Antibody edits against a DUF4404 protein

The binder covers a largely helical surface of a DUF4404 domain-containing protein from Gammaproteobacteria, where hydrophobic side chains lie beside a cluster of charges.

Target sequence: MNTQILKNSREVLELILREKHDDIDSNTKLKVENLLNQINAELEGKTSSETTKRDILETFGVLLGVLNKGAKFVETILSILNP

Starting antibody Fv: VH: QVQLVQSGAEVKKPGSSVKVSCKASGGTFSYGAPHWVRQAPGQGLEWMGGIYLLFGMEDYNQRFKGRVTITADESTSTAYMELSSLRSEDTAVYYCARPSELLPYFFVMYYWGQGTLVTVSS VL: DIVMTQTPLSLSVTPGQPASISCRSSQSFKRFSFYDPLHWYLQKPGQSPQLLIYFVSNRASGVPDRFSGSGSGTDFTLKISRVEAEDVGVYYCMQDMQVPDTFGQGTKLEIK

Every structure and binding outcome here comes from computation rather than experiment. Numbering runs sequentially along each chain. Binder residues are marked heavy-chain or light-chain, and all others belong to the target. Each candidate is compared with the template, the best design so far.

What follows from heavy-chain Tyr52→Arg + Glu58→Asp in CDR-H2, where the tyrosine rests on target Leu57 and the glutamate makes a backbone hydrogen bond with Lys53?

Prediction: Binding is essentially unchanged, and the template stays. The antibody adopts a different pose, with the arginine near like-charged Arg18 and the aspartate unpartnered, so this says little about the original contacts.

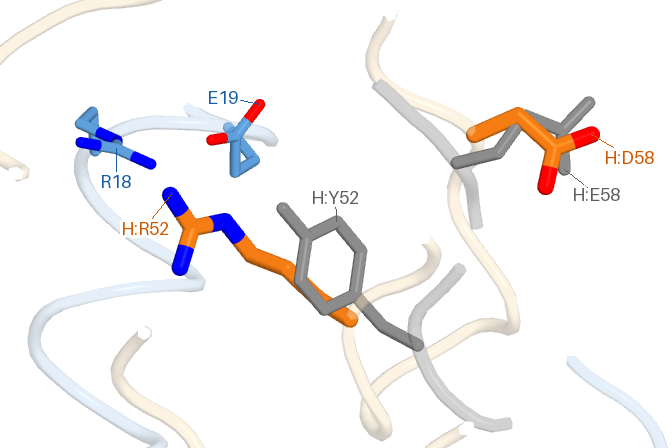
Heavy-chain Tyr52→Arg + Glu58→Asp near Arg18 and Glu19, with old side chains in gray overlaid on the new pose, new ones orange and target residues blue. Each close-up shows one of several predicted models, with close polar atoms joined by dashes; the text goes by what most predictions agree on, which may be fewer bonds.

What about heavy-chain Tyr31→Ile, replacing a CDR-H1 ring that lies against target Leu78?

Prediction: This edit is predicted to strengthen binding and enters the template. Isoleucine only grazes Val74, but heavy-chain Phe55 gains Ile56 and heavy-chain Phe106 gains Phe60. The smaller residue may let those rings settle closer.

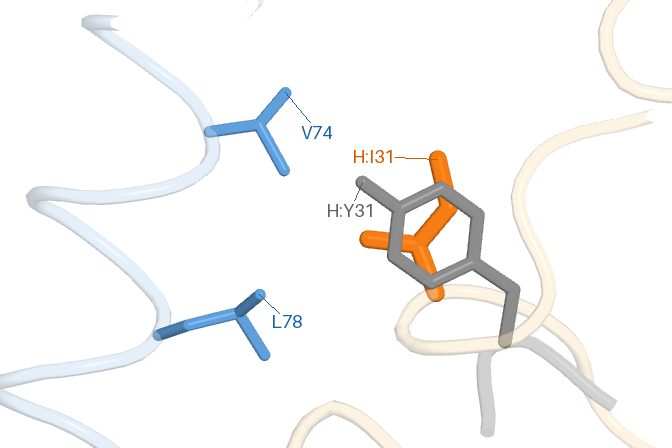
Heavy-chain Tyr31→Ile with Val74 and Leu78.

How does light-chain Ser33→Arg fare, given that this CDR-L1 serine hydrogen-bonds to target Glu58?

Prediction: It is predicted to weaken binding greatly. Arginine lies against Glu58 and forms a salt bridge with it, so the contacts do not explain the loss.

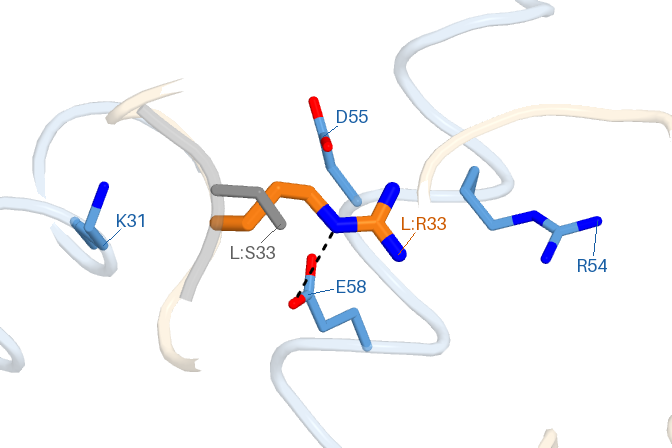
Light-chain Ser33→Arg with Lys31, Arg54, Asp55 and Glu58.

And heavy-chain Gly56→Asn + light-chain Ser33→Arg, which also replaces a glycine with no lasting contact?

Prediction: The pair is predicted to weaken binding. Asparagine brushes Asn82, while arginine now lacks a stable partner. Both arginine candidates suggest that a small polar residue fits better.

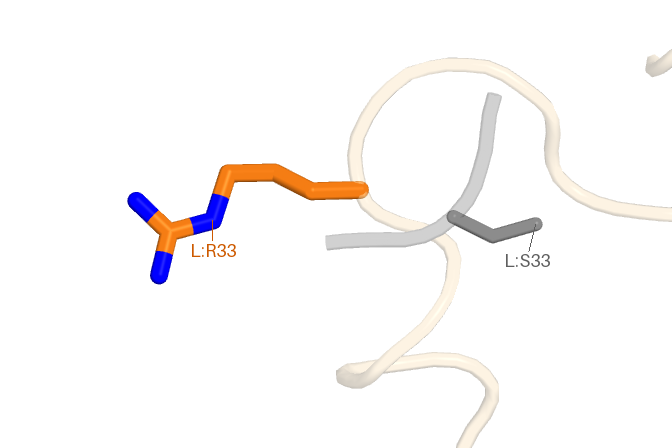
Light-chain Ser33→Arg, with the old binder overlaid on the new pose.

What happens with light-chain Phe32→Glu + Asp101→Tyr, where the ring skims target Lys31 and the CDR-L3 aspartate forms a salt bridge with Arg54?

Prediction: Together they are predicted to strengthen binding, and both are kept. Glutamate just reaches target Glu58, and tyrosine grazes Arg54. That arginine gains a salt bridge to light-chain Asp96 and loses one to heavy-chain Asp59. The rearranged charges may help, though neither edit can be credited alone.

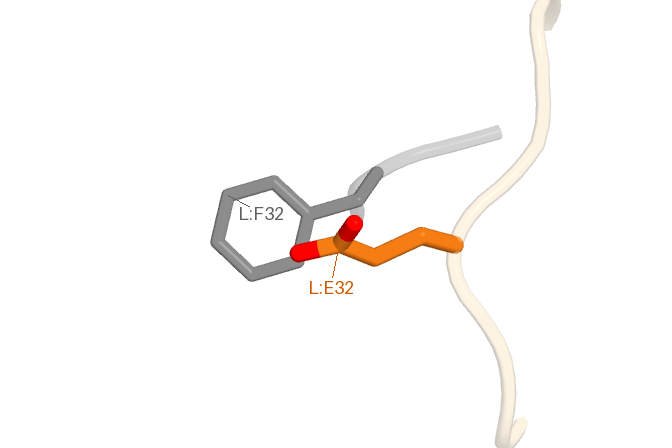
Light-chain Phe32→Glu in close-up.

Light-chain Phe34 spans target Thr28, Lys31, Glu58, Thr59 and Val62, while heavy-chain Glu58 has its backbone bond with Lys53. What does heavy-chain Glu58→Asp + light-chain Phe34→Thr do?

Prediction: Computed binding holds about level, so the template stands. The backbone bond survives, as it needs no particular side chain. Threonine loses the ring's contacts, suggesting that they matter less than their extent implies.

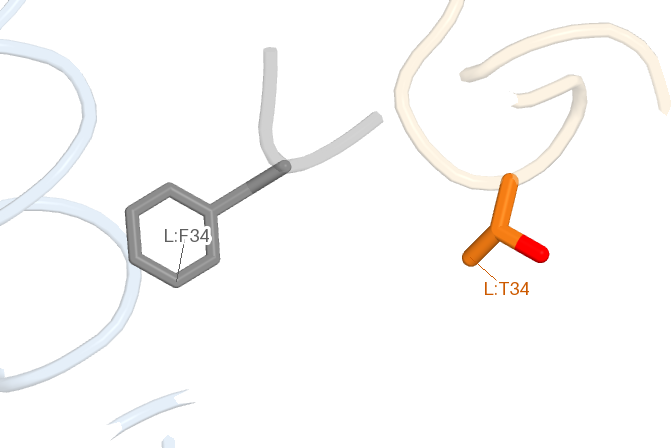
Light-chain Phe34→Thr, with the old binder overlaid on the new pose.

What of heavy-chain Tyr52→Ile + light-chain Tyr101→Phe, whose tyrosines respectively press on Leu57 and graze Arg54?

Prediction: This candidate is predicted to weaken binding sharply. Isoleucine scarcely reaches Leu57, and phenylalanine makes no lasting contact. Poorer cover of Leu57 may contribute, as may the missing light-chain hydroxyl.

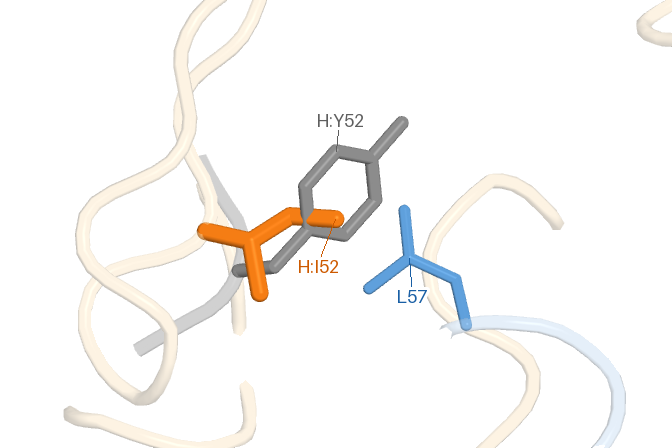
Heavy-chain Tyr52→Ile beside Leu57.

Where does heavy-chain Tyr52→Met + light-chain Phe34→His lead, changing both the ring on Leu57 and the ring spanning Thr28, Lys31 and Val62?

Prediction: Binding is predicted to weaken greatly. No reliable pose emerges, so the cause cannot be traced to particular contacts.

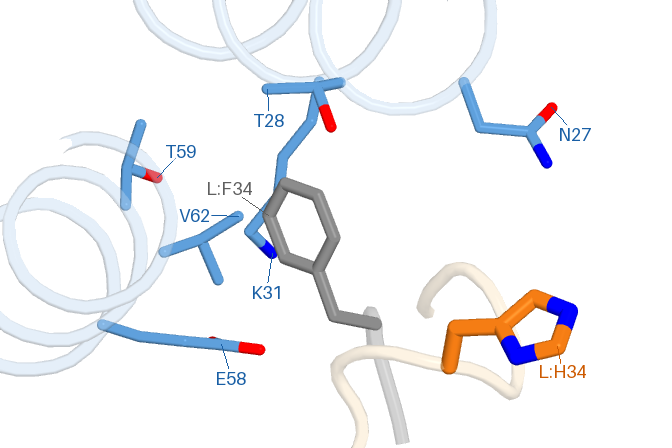
Light-chain Phe34→His with Thr28, Lys31, Glu58 and Val62.

In CDR-H3, what does heavy-chain Phe106→Val do at a position covering target Leu57, Phe60 and Gly61?

Prediction: The edit is predicted to weaken binding severely. Valine retains only Leu57. Glycine leaves an open patch on a helix, which a broad ring probably covers better than a short branched group.

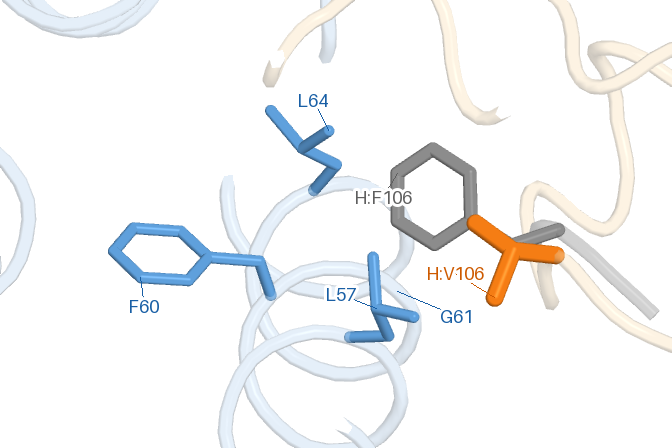
Heavy-chain Phe106→Val with Leu57, Phe60, Gly61 and Leu64.

How about heavy-chain Leu54→Phe + light-chain Glu32→Asp, where leucine nestles among Ile77, Leu78 and Leu81 and glutamate skims target Glu58?

Prediction: Much weaker binding is predicted. Phenylalanine keeps only Leu78, aspartate brushes Lys31, and the pose shifts, parting heavy-chain Phe106 from Phe60. The ring may be too bulky, although the shorter acid could share the blame.

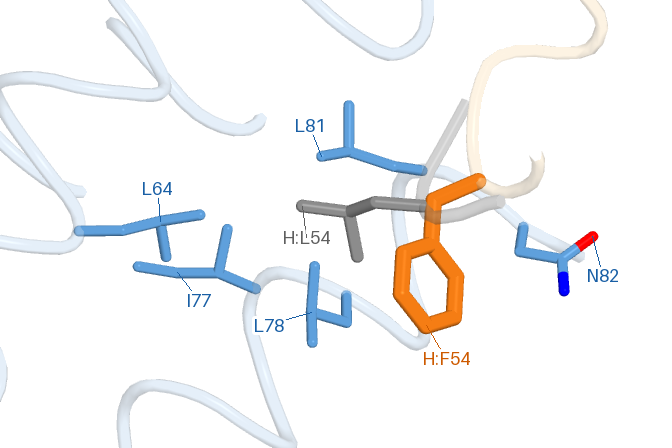
Heavy-chain Leu54→Phe with Leu64, Ile77, Leu78 and Leu81.

What comes of heavy-chain Gly56→Asn + Leu103→Thr, when neither old residue consistently touches the target?

Prediction: The pair is predicted to strengthen binding and joins the template. Asparagine lightly meets Asn82, threonine stays free of the target, and light-chain Glu32 gains a salt bridge with Lys31. An indirect effect on loop shape is plausible, but the two contributions cannot be separated.

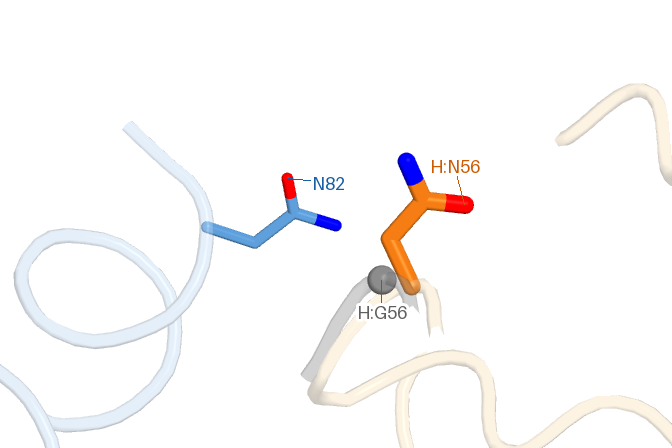
Heavy-chain Gly56→Asn beside Asn82.

What does heavy-chain Tyr52→Ile do by itself, replacing the ring on Leu57?

Prediction: Alone, it is predicted to weaken binding. Isoleucine still meets Leu57, but the backbone bond with Lys53 and the salt bridge with Lys31 disappear. In this pose, tyrosine may help position the wider interface.

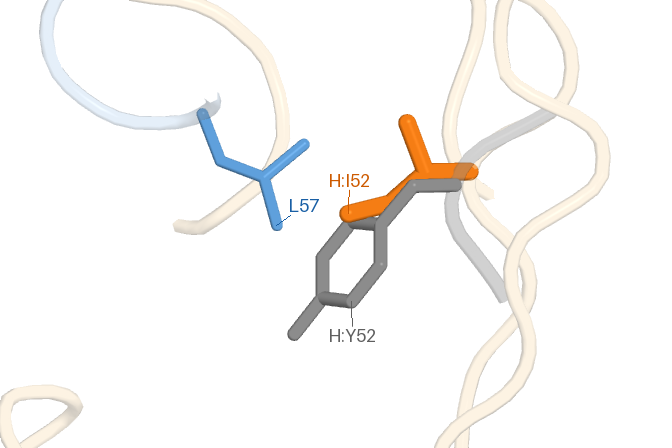
Heavy-chain Tyr52→Ile with Leu57.

And heavy-chain Phe107→Ser, where the CDR-H3 ring lies across target Arg54 and Leu57?

Prediction: Binding is predicted to weaken. Serine holds neither contact, probably being too small and polar to cover leucine and the arginine's hydrocarbon stem.

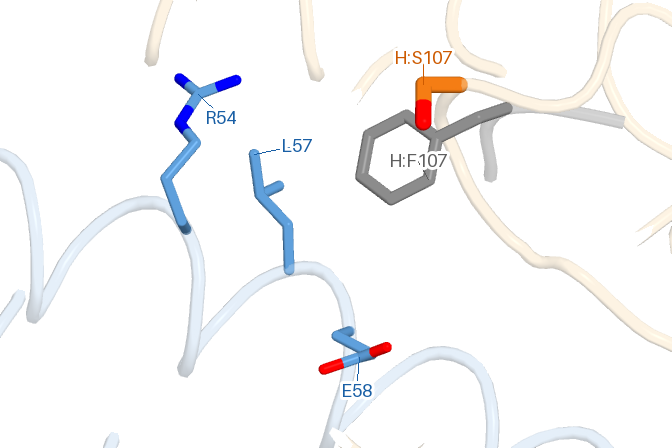
Heavy-chain Phe107→Ser with Arg54, Leu57 and Glu58.

What if heavy-chain Ser30→Tyr + Phe107→Trp enlarges both a serine touching Leu78 and that same ring?

Prediction: These edits are predicted to weaken binding. Tyrosine keeps Leu78 and tryptophan adds target Glu58, but heavy-chain Phe106 loses Phe60. Extra bulk may displace that neighboring ring.

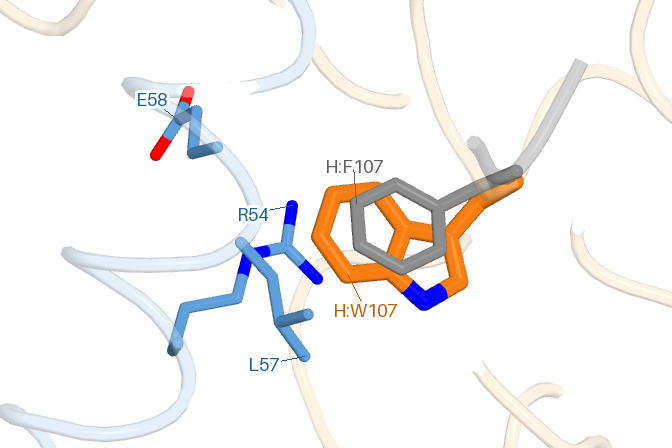
Heavy-chain Phe107→Trp with Arg54, Leu57 and Glu58.

How does heavy-chain Leu54→Val + light-chain Phe34→Gln fare, altering the leucine on Ile77, Leu78 and Leu81 and the ring spanning Thr28, Lys31 and Val62?

Prediction: Weaker binding is expected. Valine misses Ile77, and glutamine finds no stable partner. Since an earlier candidate tolerates losing this ring, the shortened leucine is the likelier cause, though it is not tested alone.

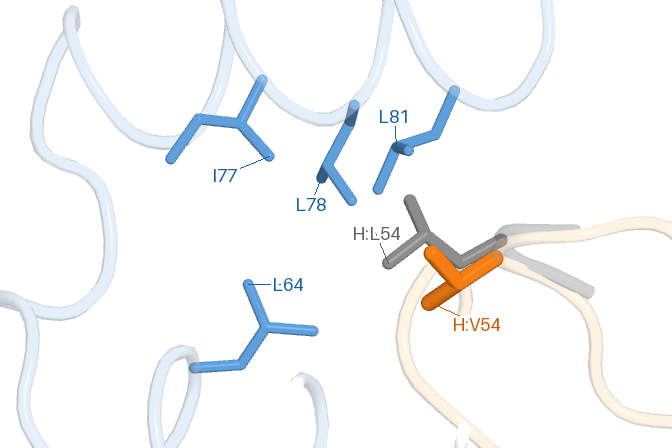
Heavy-chain Leu54→Val with Leu64, Ile77, Leu78 and Leu81.

What about light-chain Pro37→Gln, at a CDR-L1 proline that only brushes Arg54?

Prediction: It is predicted to weaken binding greatly. Glutamine makes no lasting contact, heavy-chain Leu54 loses Ile77, and the salt bridge with Lys31 breaks. Proline's rigid backbone may be holding the loop in shape.

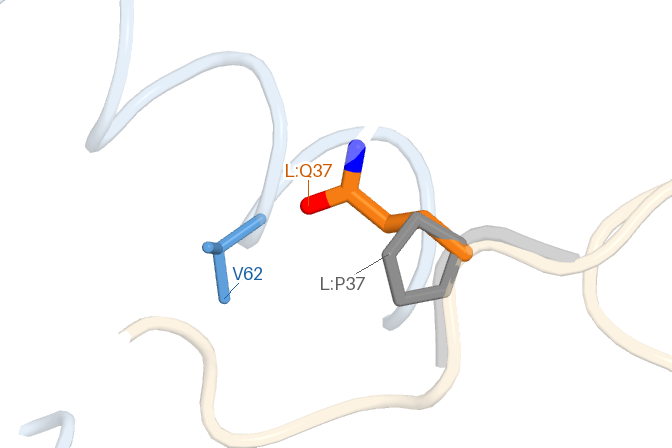
Light-chain Pro37→Gln near Val62, with the old binder overlaid on the new pose.

What follows from heavy-chain Leu53→Ala + Phe107→Leu, where the first position has a backbone hydrogen bond with Asn82 and the second covers Arg54 and Leu57?

Prediction: The combination is predicted to weaken binding. Those contacts all persist, while others rearrange and the Lys31 salt bridge is lost. Leucine may fill the ring's space imperfectly, but the alanine could also matter.

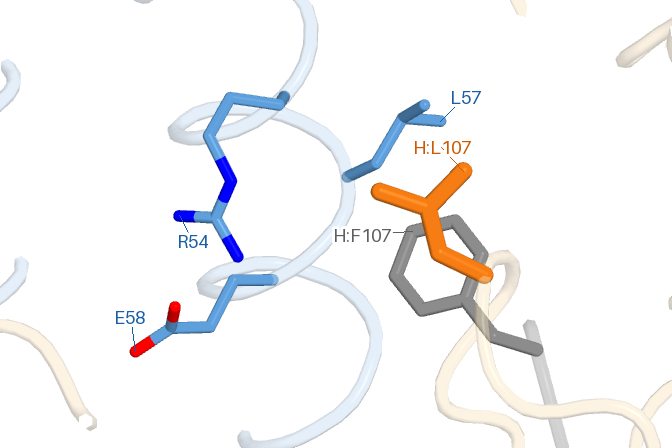
Heavy-chain Phe107→Leu with Arg54, Leu57 and Glu58.

What happens with heavy-chain Leu54→Ile + Asp59→Gly, changing the leucine on Ile77, Leu78 and Leu81 and an aspartate paired with Lys53?

Prediction: Binding is predicted to weaken steeply, and the modelled pose is too uncertain to interpret. Altered branching, a missing charge or a looser backbone could each contribute.

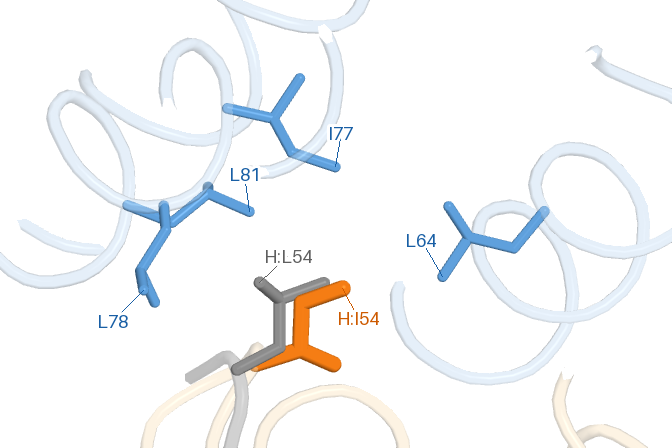
Heavy-chain Leu54→Ile overlaid on the template's pose, with Leu64, Ile77, Leu78 and Leu81.

The best design carries heavy-chain Tyr31→Ile + Gly56→Asn + Leu103→Thr and light-chain Phe32→Glu + Asp101→Tyr. It is predicted to bind far more strongly than the start, through a confidently modelled interface.

Final sequence: VH: QVQLVQSGAEVKKPGSSVKVSCKASGGTFSIGAPHWVRQAPGQGLEWMGGIYLLFNMEDYNQRFKGRVTITADESTSTAYMELSSLRSEDTAVYYCARPSELTPYFFVMYYWGQGTLVTVSS VL: DIVMTQTPLSLSVTPGQPASISCRSSQSFKRESFYDPLHWYLQKPGQSPQLLIYFVSNRASGVPDRFSGSGSGTDFTLKISRVEAEDVGVYYCMQDMQVPYTFGQGTKLEIK

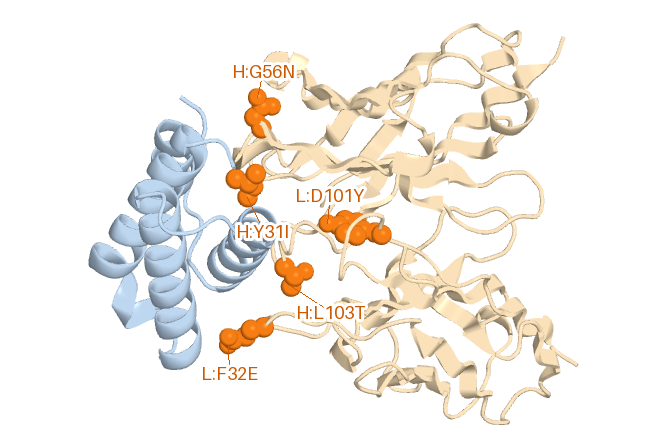
The final complex, with the target pale blue, the binder pale orange and side chains that differ from the start as orange spheres.

What, then, does this target want? The predictions favor aromatic cover around target Leu57 and Gly61. Single edits support heavy-chain Phe106 most strongly, followed by heavy-chain Phe107 and, in this pose, heavy-chain Tyr52. Heavy-chain Phe55, Met57 and Tyr105 extend that cover but are untested. Against Ile77, Leu78 and Leu81, leucine appears best at heavy-chain position 54, on the evidence of paired edits.

Around this core, the favored design matches acids to target bases: heavy-chain Asp59 to Lys53, light-chain Asp96 to Arg54, and light-chain Glu32 to Lys31. The predictions also prefer isoleucine to tyrosine at heavy-chain position 31, and favor keeping the small light-chain Ser33 and rigid light-chain Pro37. They discourage shrinking the core rings, or adding bulk or charge merely to gain a contact.